Engineer: The target is a Bsp-like repeat-containing protein from Streptococcus suis, possibly just one domain of it, and the binder is a 78-residue minibinder.

Target sequence: MLEQDGSLSGIGATSAVLPELKASGKVSAVNVNQGAGSFEVKISDIVAPKGIAKVLVPTWTESGGQDDIVWHEASRQSDGSYLARISKNQHKNELGKYISHVYLLEQDGSLSGIGATSAVLPELKASGKVS

Starting binder: SSAAERIAANRRGLAELRQIRAALQRRYEEVRRRRREARRAGSPEERALEREVREVERNLRASDEYIRIKERQLARAA

Predicted structure:
Amino acid sequence: MLEQDGSLSGIGATSAVLPELKASGKVSAVNVNQGAGSFEVKISDIVAPKGIAKVLVPTWTESGGQDDIVWHEASRQSDGSYLARISKNQHKNELGKYISHVYLLEQDGSLSGIGATSAVLPELKASGKVS
Amino acid sequence: SSAAERIAANRRGLAELRQIRAALQRRYEEVRRRRREARRAGSPEERALEREVREVERNLRASDEYIRIKERQLARAA
Repeated sequence: MLEQDGSLSGIGATSAVLPELKASGKVSAVNVNQGAGSFEVKISDIVAPKGIAKVLVPTWTESGGQDDIVWHEASRQSDGSYLARISKNQHKNELGKYISHVYLLEQDGSLSGIGATSAVLPELKASGKVS
Repeated sequence: SSAAERIAANRRGLAELRQIRAALQRRYEEVRRRRREARRAGSPEERALEREVREVERNLRASDEYIRIKERQLARAA
């Protein structure tokens, strides 16, 4: 039997004032790949009291006034974390700062914003080229 | 308190979703205008613009779905 952190399983919860369990997670940008023009948004340490249905990662570039927003969906990994791969070809091939927000959709239909992160996709060329 | 913090967080979440939706709506209007212009001019850009309109429509539908979910969540908490 698997219980999520913060789940209640004890006796005595009938009329007690119980703290409301909150959907949460750690959000970070990882695996920046300058050659491919991509990075990943990682969501770890997820607390989802009502079970995870989807992890959504709307992402846009800082330039252009959010003119390239895309709703990405993250995929579950074997360690229970979620990753969304973000590539510049999904965002008009923009370089520069990408901003990602993360939303957790739980199985009862609850939707929670759980964090934000950013990454820079630079114009750097192959290793060994300097200016 | 905890309840006040949750209400405020939910309202901020809805405001953020609405800001995303508003940006998508502005892009939608722009791309549709450009598609009309390309169609009128017989421009080869029309096909690329049609694909972009469909992409924006998908993302608008996603935004609308998530806003409705959040609105129902707030209504239940009231």

What does the site look like?

Analyst: The target's strands present aromatic and aliphatic side chains, including Leu56, Trp60, Trp71, Tyr103 and Leu111, beside a loop carrying Gln66, Asp67, Asp68 and Ile69. Two binder helices lie across this surface. Every structure and binding outcome here comes from computation, not experiment.

Engineer: Each design is compared with the best so far, the parent sequence. What happens with Gln19→Ser, Leu24→Lys and Arg27→Asn in the binder's first helix?

Analyst: Together they are predicted to be strongly deleterious. In the parent, Leu24 rests against target Ile69, Arg27 hydrogen-bonds to the backbone of target Asp67, and Gln19 has no lasting contact. The variant has no reliable pose. Putting a charge at a nonpolar contact and shortening a hydrogen-bond donor could both hurt, but their effects cannot be separated.

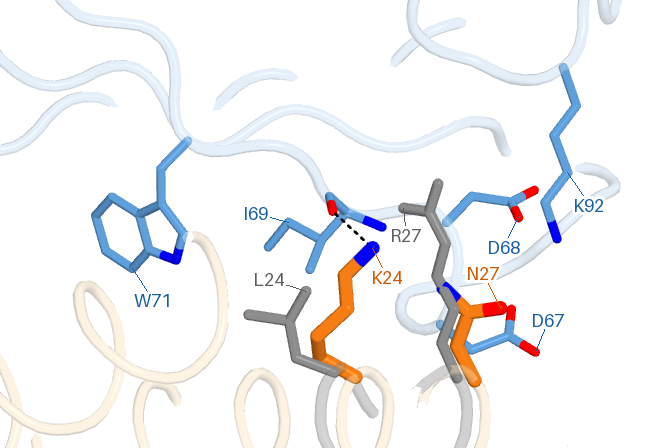
Arg27→Asn and Leu24→Lys near target Asp67, Ile69 and Lys92, with old side chains in gray, new ones in orange and target residues in blue. Throughout, dashed lines are the polar contacts of just the one model drawn; the description keeps to bonds found in a majority of the models.

Engineer: What about Gly13→Leu, in the same helix?

Analyst: The prediction is neutral. Glycine only grazes target Tyr103, whereas leucine lies against Tyr103, Leu111 and Ser112. Meanwhile, binder Glu52 loses its salt bridge to target Lys92, which may offset the added packing. The parent stays.

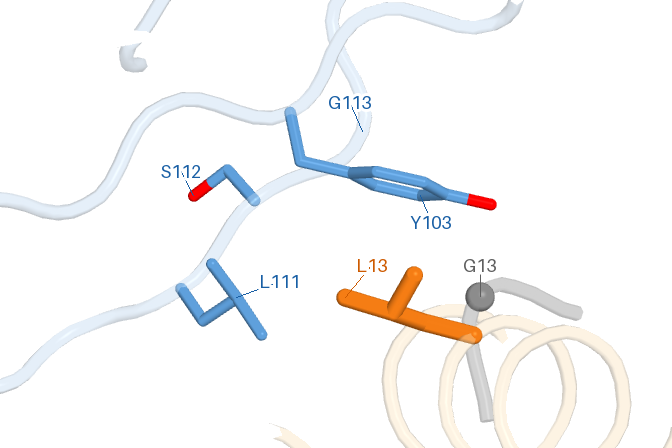
Gly13→Leu with target Tyr103, Leu111 and Ser112.

Engineer: And Arg6→Gln, near the start of that helix?

Analyst: It is predicted to be beneficial, and this design becomes the parent sequence. Arginine forms a salt bridge with target Glu20, while glutamine has no consistent partner. The contacts do not explain the gain, though it suggests that the salt bridge is dispensable.

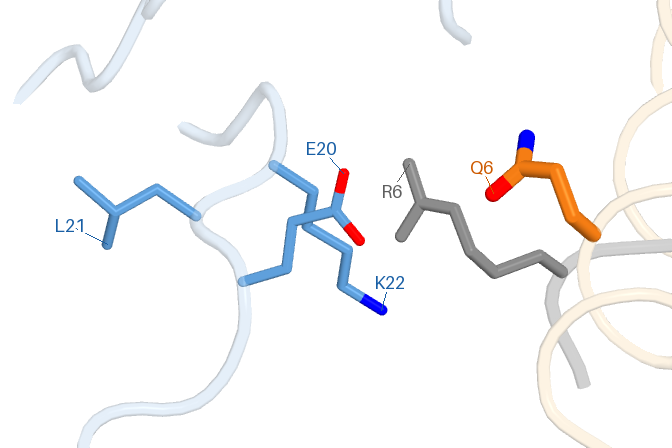
Arg6→Gln with target Glu20, Leu21 and Lys22.

Engineer: How does binder Ile20→Met fare, midway along the first helix?

Analyst: It comes out neutral in the predictions, so isoleucine stays. Methionine keeps the contacts with target Pro58, Ile69 and Trp71 and also reaches Tyr103, but binder Arg27 loses a hydrogen bond to the backbone of target Ile69. This pose seems to accommodate either nonpolar side chain.

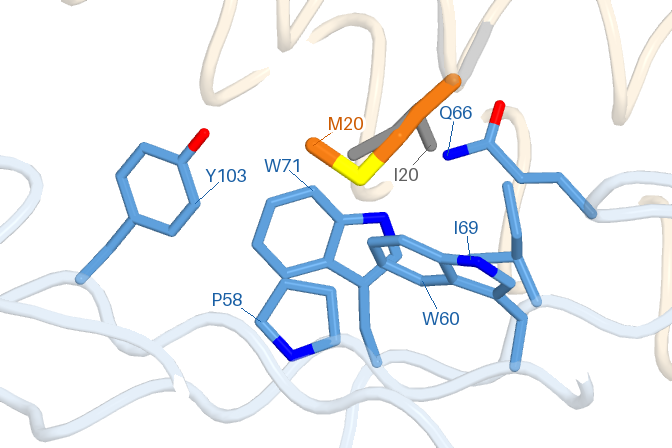
Ile20→Met with target Pro58, Ile69, Trp71 and Tyr103, the old binder overlaid on the new pose.

Engineer: What does Ala62→Met do in the binder's second helix?

Analyst: That substitution is predicted to be deleterious. Both side chains touch target Trp71, so the larger one finds no new partner, and binder Asn59 loses contact with target Val70. The extra bulk may disturb the neighboring fit in this pose.

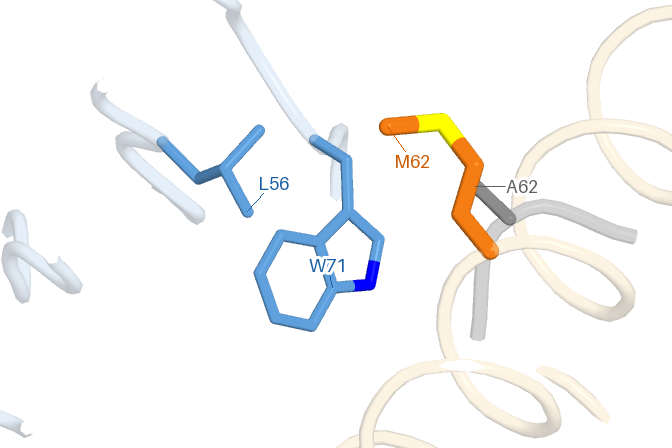
Ala62→Met with target Leu56 and Trp71.

Engineer: What if the binder takes Glu16→Gln, Asn59→Tyr and Arg76→Met together?

Analyst: The predicted effect is strongly deleterious, with no dependable placement of the binder. In the parent, Glu16 hydrogen-bonds to target Tyr103, and Arg76 only brushes target Asp108 and Gly109. Asn59 sits against target Val70 and Trp71, hydrogen-bonding to the latter's backbone. A bulky tyrosine might not fit there, but any of the three could contribute.

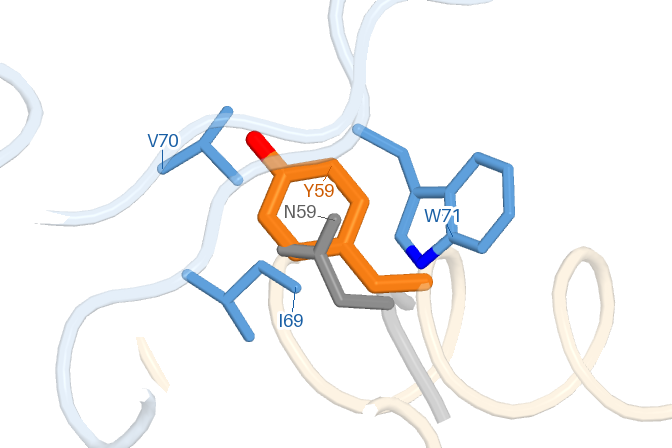
Asn59→Tyr with target Ile69, Val70 and Trp71.

Engineer: How about Leu17→Ser, Arg27→Met and Ile69→Phe in the binder?

Analyst: This combination is predicted to be highly deleterious, and its pose is uncertain. The parent's Leu17 lies against target Trp71 and Tyr103, its Arg27 hydrogen-bonds to the backbone of target Asp67 and Ile69, and its own Ile69 meets target Leu105. Serine offers less nonpolar surface, methionine cannot donate those bonds, and phenylalanine needs more room. The blame cannot be divided among them.

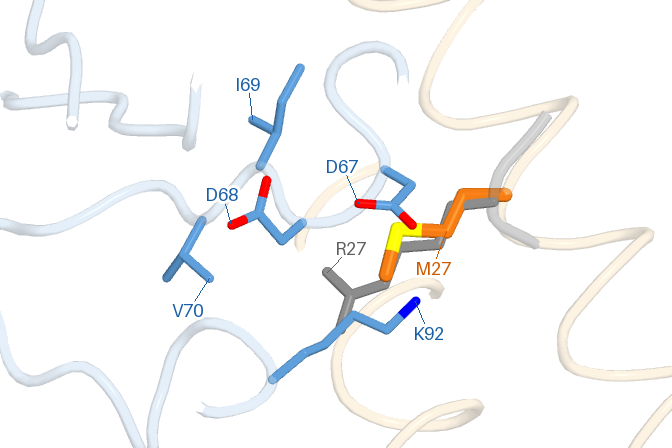
Arg27→Met with target Asp67, Asp68 and Ile69, the variant overlaid on the earlier design's pose.

Engineer: And binder Arg27→Leu, Ile69→Trp and Gln73→Ser?

Analyst: They are predicted to be strongly deleterious as a set. Leu27 still touches target Asp67 but gives up the hydrogen bonds to the loop backbone. Ser73 still touches target Ser110 but no longer bonds to the backbone of Leu111. Binder Trp69 adds target Gly109 to its Leu105 contact, and a few contacts appear elsewhere. The lost backbone bonds plausibly outweigh these gains, though no substitution is isolated.

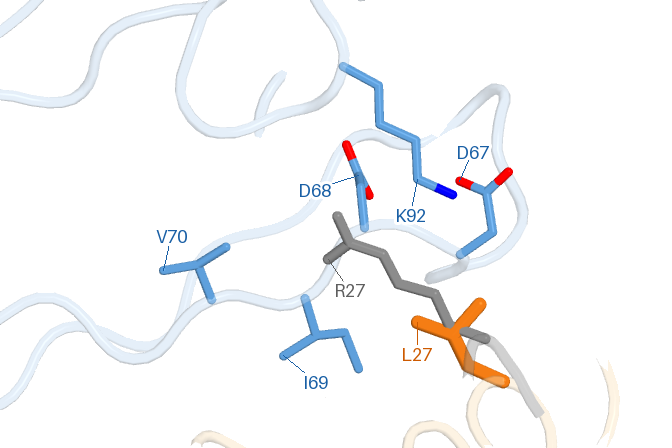
Arg27→Leu with target Asp67, Asp68, Ile69 and Lys92.

Engineer: What comes of Glu29→Arg, Ala62→Met and Lys70→Met in the binder?

Analyst: The trio is predicted to be beneficial, and all three enter the parent sequence. Position 29 stays clear of the target, and position 62 still meets target Trp71. Lys70's hydrogen bond to the backbone of target Leu111 gives way to methionine packing against Tyr103 and Leu111.

The pose also shifts. Binder Glu16 leaves its bond with target Tyr103 and meets Trp60, binder Ile20 trades target Pro58 and Trp71 for Gln66, and binder Ala23 reaches target Asp67. Met70 is a plausible contributor because it suits its nonpolar neighbors, whereas Met62 alone is unfavorable in the earlier parent. Still, the credit belongs to the combination.

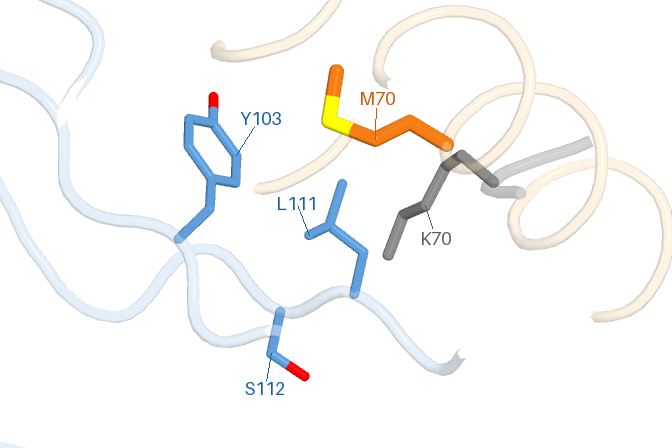
Lys70→Met with target Tyr103, Leu111 and Ser112.

Engineer: What does binder Ile20→Met do in this parent?

Analyst: Here it is predicted to be strongly deleterious. Isoleucine touches target Trp60, Gln66 and Ile69, while methionine drops Gln66 and extends to Pro58 and His101. Binder Glu16 regains its bond to target Tyr103 but loses Trp60, and binder Ala23 and Arg27 lose contact with target Asp67 and Lys92, respectively. Since the same substitution is neutral earlier, the shifted pose may depend more on isoleucine's compact, branched shape.

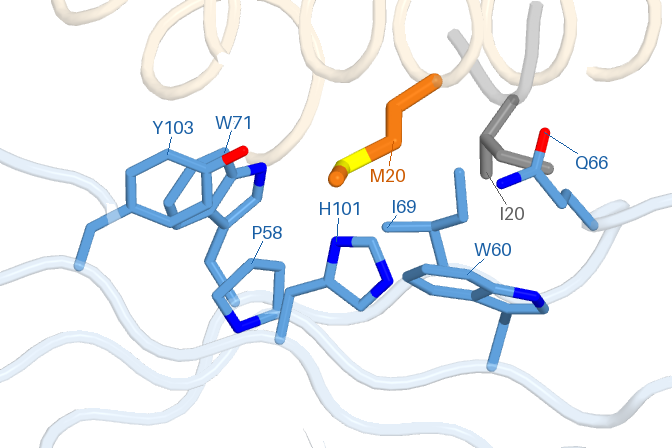
Ile20→Met with target Pro58, Trp60, Gln66, Ile69 and His101.

Engineer: And Gln6→Gly in the binder?

Analyst: A strongly deleterious effect is predicted. Glutamine only skims target Gly113, and glycine has no regular contact, so direct interactions explain little. Glycine may loosen the first helix. Farther along it, Glu16, Ile20 and Ala23 lose their respective contacts with target Trp60, Gln66 and Asp67, while Glu16 bonds to target Tyr103 and Ala23 moves to target Gln66.

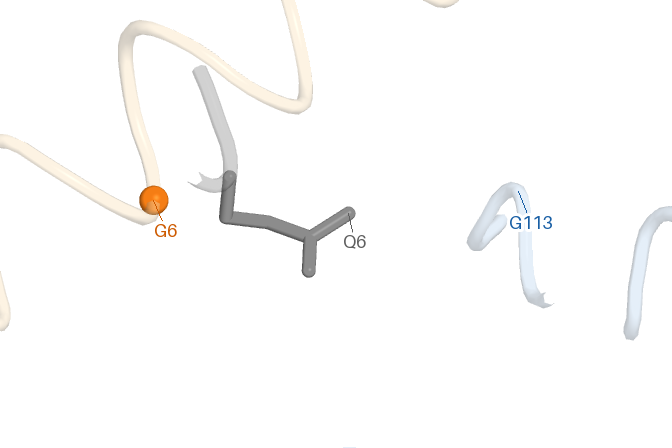
Gln6→Gly with target Gly113.

Engineer: What about Tyr66→Phe in the binder's second helix?

Analyst: It is predicted to be highly deleterious, although it removes only a hydroxyl. Phenylalanine keeps tyrosine's contacts with target Leu56, Trp71 and Leu111 and adds Leu105. The first helix rearranges its contacts as it does with Gly6. Tyrosine shows no hydrogen bond to the target, so the contacts leave the size of the loss unexplained.

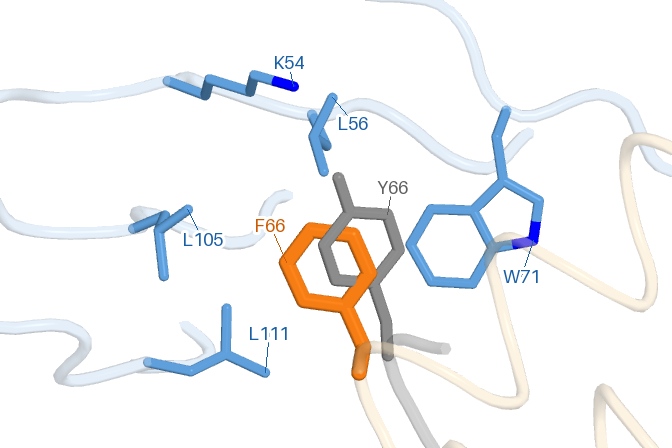
Tyr66→Phe with target Leu56, Trp71, Leu105 and Leu111.

Engineer: How does the binder's Ile69→Ala turn out?

Analyst: That design is predicted to be strongly deleterious. Isoleucine in the second helix sits against target Leu111, while alanine scarcely reaches Leu111 or Gly109. The smaller side chain probably leaves a nonpolar surface poorly covered.

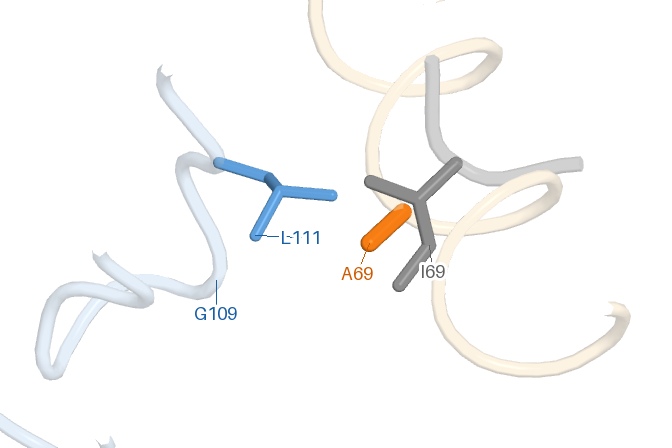
Binder Ile69→Ala with target Gly109 and Leu111.

Engineer: And binder Tyr66→Gln?

Analyst: The prediction is strongly deleterious, and no trustworthy pose emerges. Tyrosine's ring lies among target Leu56, Trp71 and Leu111. A polar amide is likely a poor match for that patch, which offers little to repay the cost of shedding water.

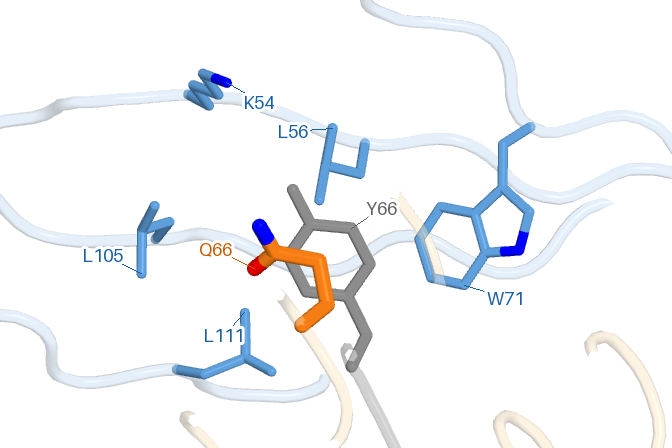
Binder Tyr66→Gln with target Leu56, Trp71 and Leu111.

Engineer: What about Tyr66→Met at the same position?

Analyst: Methionine is predicted to be neutral, so the parent keeps tyrosine. It covers the same target residues, Leu56, Trp71 and Leu111, which suggests that neither a ring nor a hydroxyl is essential. The first helix loses the same contacts as with phenylalanine, so those losses alone cannot explain that result, though here binder Ile20 also regains target Pro58. Methionine's flexibility may permit a fit that phenylalanine misses.

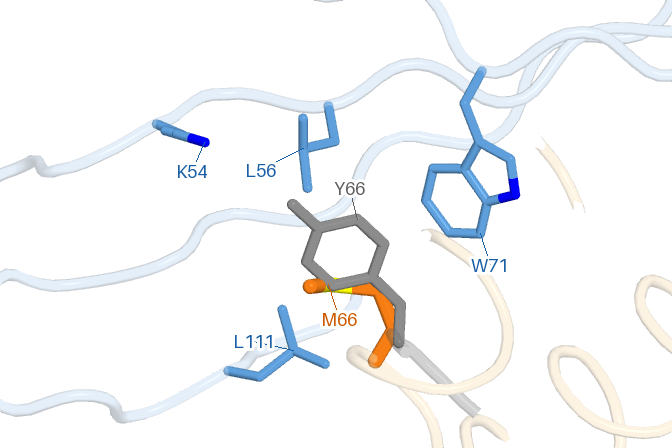
Tyr66→Met with target Leu56, Trp71 and Leu111.

Engineer: What does Glu16→Lys do in the binder's first helix?

Analyst: Reversing this charge is predicted to be beneficial, and the design becomes the parent sequence. Glutamate touches target Trp60 and hydrogen-bonds to His101, whereas lysine lies against both. Binder Ser63 also loses some packing with target Trp71. Lysine's long, flexible chain may suit the two rings while leaving its charged tip in water.

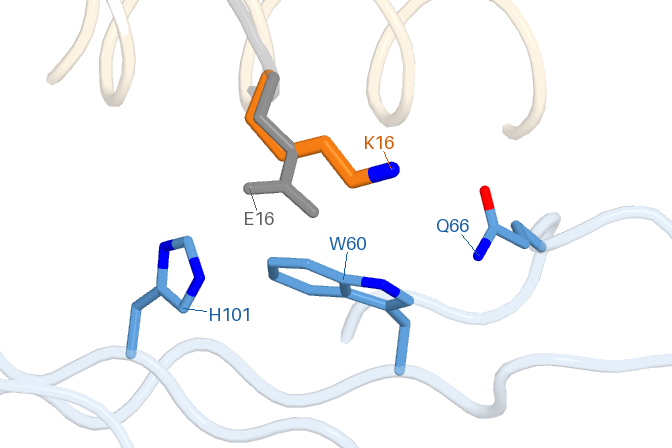
Glu16→Lys with target Trp60, Gln66 and His101.

Engineer: And Met70→Val in the binder's second helix?

Analyst: Predictions mark it as strongly deleterious. Methionine spans target Tyr103 and Leu111, while valine loses Tyr103 and hardly meets Leu111. Nonpolar character seems insufficient without reach, and valine is also less suited to a helix.

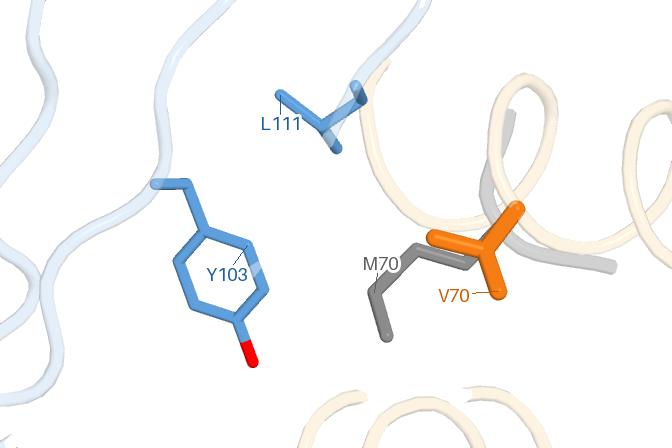
Met70→Val with target Tyr103 and Leu111.

Engineer: How does binder Lys16→Ile fare?

Analyst: It is predicted to be highly deleterious, leaving the binder's placement unresolved. Lysine lies along target Trp60 and His101. Isoleucine is shorter, branched and lacks the polar tip that both lysine and glutamate carry, so either shape or polarity could account for the loss.

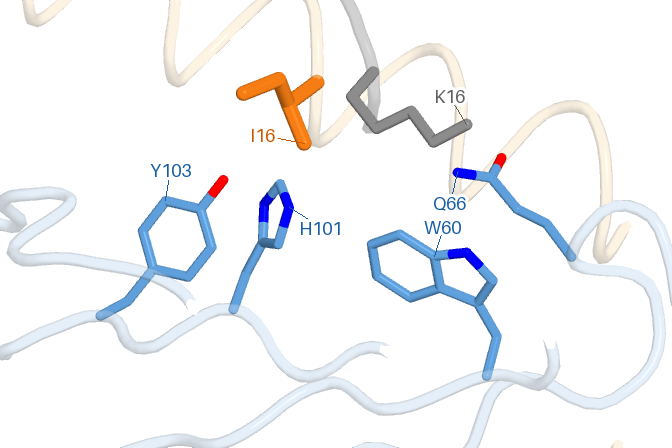
Lys16→Ile with target Trp60, His101 and Tyr103.

Engineer: What about Leu17→Ala, Ile20→Glu and Ser63→Gly in the binder?

Analyst: Their joint effect is predicted to be strongly deleterious, with no convincing pose. In the parent, Leu17 meets target Trp71 and Tyr103, Ile20 meets target Trp60, Gln66 and Ile69, and Ser63 hydrogen-bonds to target Trp71. The substitutions shrink one nonpolar side chain, charge another and remove a hydroxyl. Each could matter, but none is isolated.

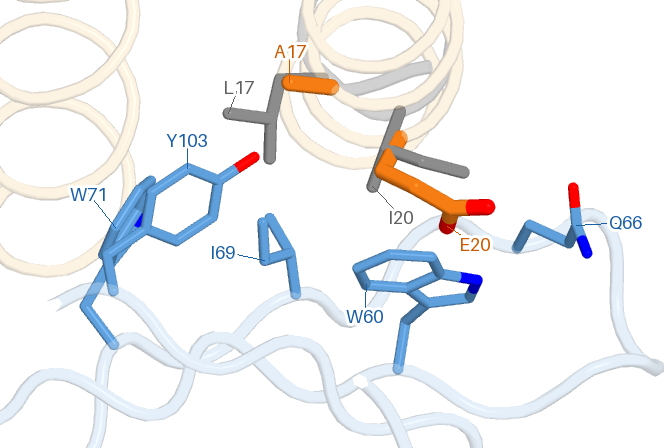
Ile20→Glu and Leu17→Ala with target Trp60, Ile69, Trp71 and Tyr103, the variant overlaid on the earlier design's pose.

Engineer: Which design is best overall?

Analyst: The one carrying Arg6→Gln, Glu16→Lys, Glu29→Arg, Ala62→Met and Lys70→Met. It is predicted to be far better than the starting binder, and its interface is modelled with confidence.

Final binder: SSAAEQIAANRRGLAKLRQIRAALQRRYREVRRRRREARRAGSPEERALEREVREVERNLRMSDEYIRIMERQLARAA

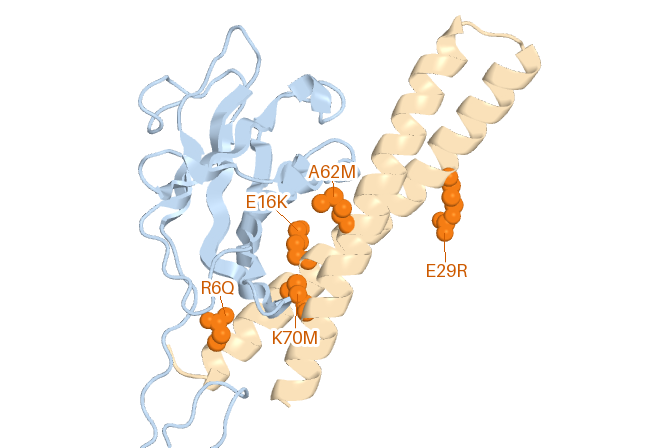
The whole final complex, with the target in pale blue, the binder in pale orange and side chains that differ from the start as orange spheres.

Engineer: So what does this target want from a binder?

Analyst: The predictions favor well-fitted, largely nonpolar coverage of its strands. On the binder's second helix, that means tyrosine or methionine at 66 against target Leu56, Trp71 and Leu111, isoleucine at 69 against target Leu111, and methionine at 70 reaching target Tyr103. On the first helix, they favor lysine at 16 along target Trp60 and His101, isoleucine at 20 beside target Trp60 and Ile69, and glutamine at 6, despite its minimal contact.

The favored design also keeps binder Leu17 and Leu24 as nonpolar contacts, binder Ser63 bonded to target Trp71, and binder Arg27, Asn59 and Gln73 bonded to the target's backbone. These change only in combinations, so their individual importance is less certain.

The predictions argue against shortening binder positions 69 or 70, and against glycine at 6, isoleucine at 16, and glutamine or phenylalanine at 66. Methionine at 20 or 62 depends on the rest of the binder, and extra contacts alone do not ensure better predicted binding.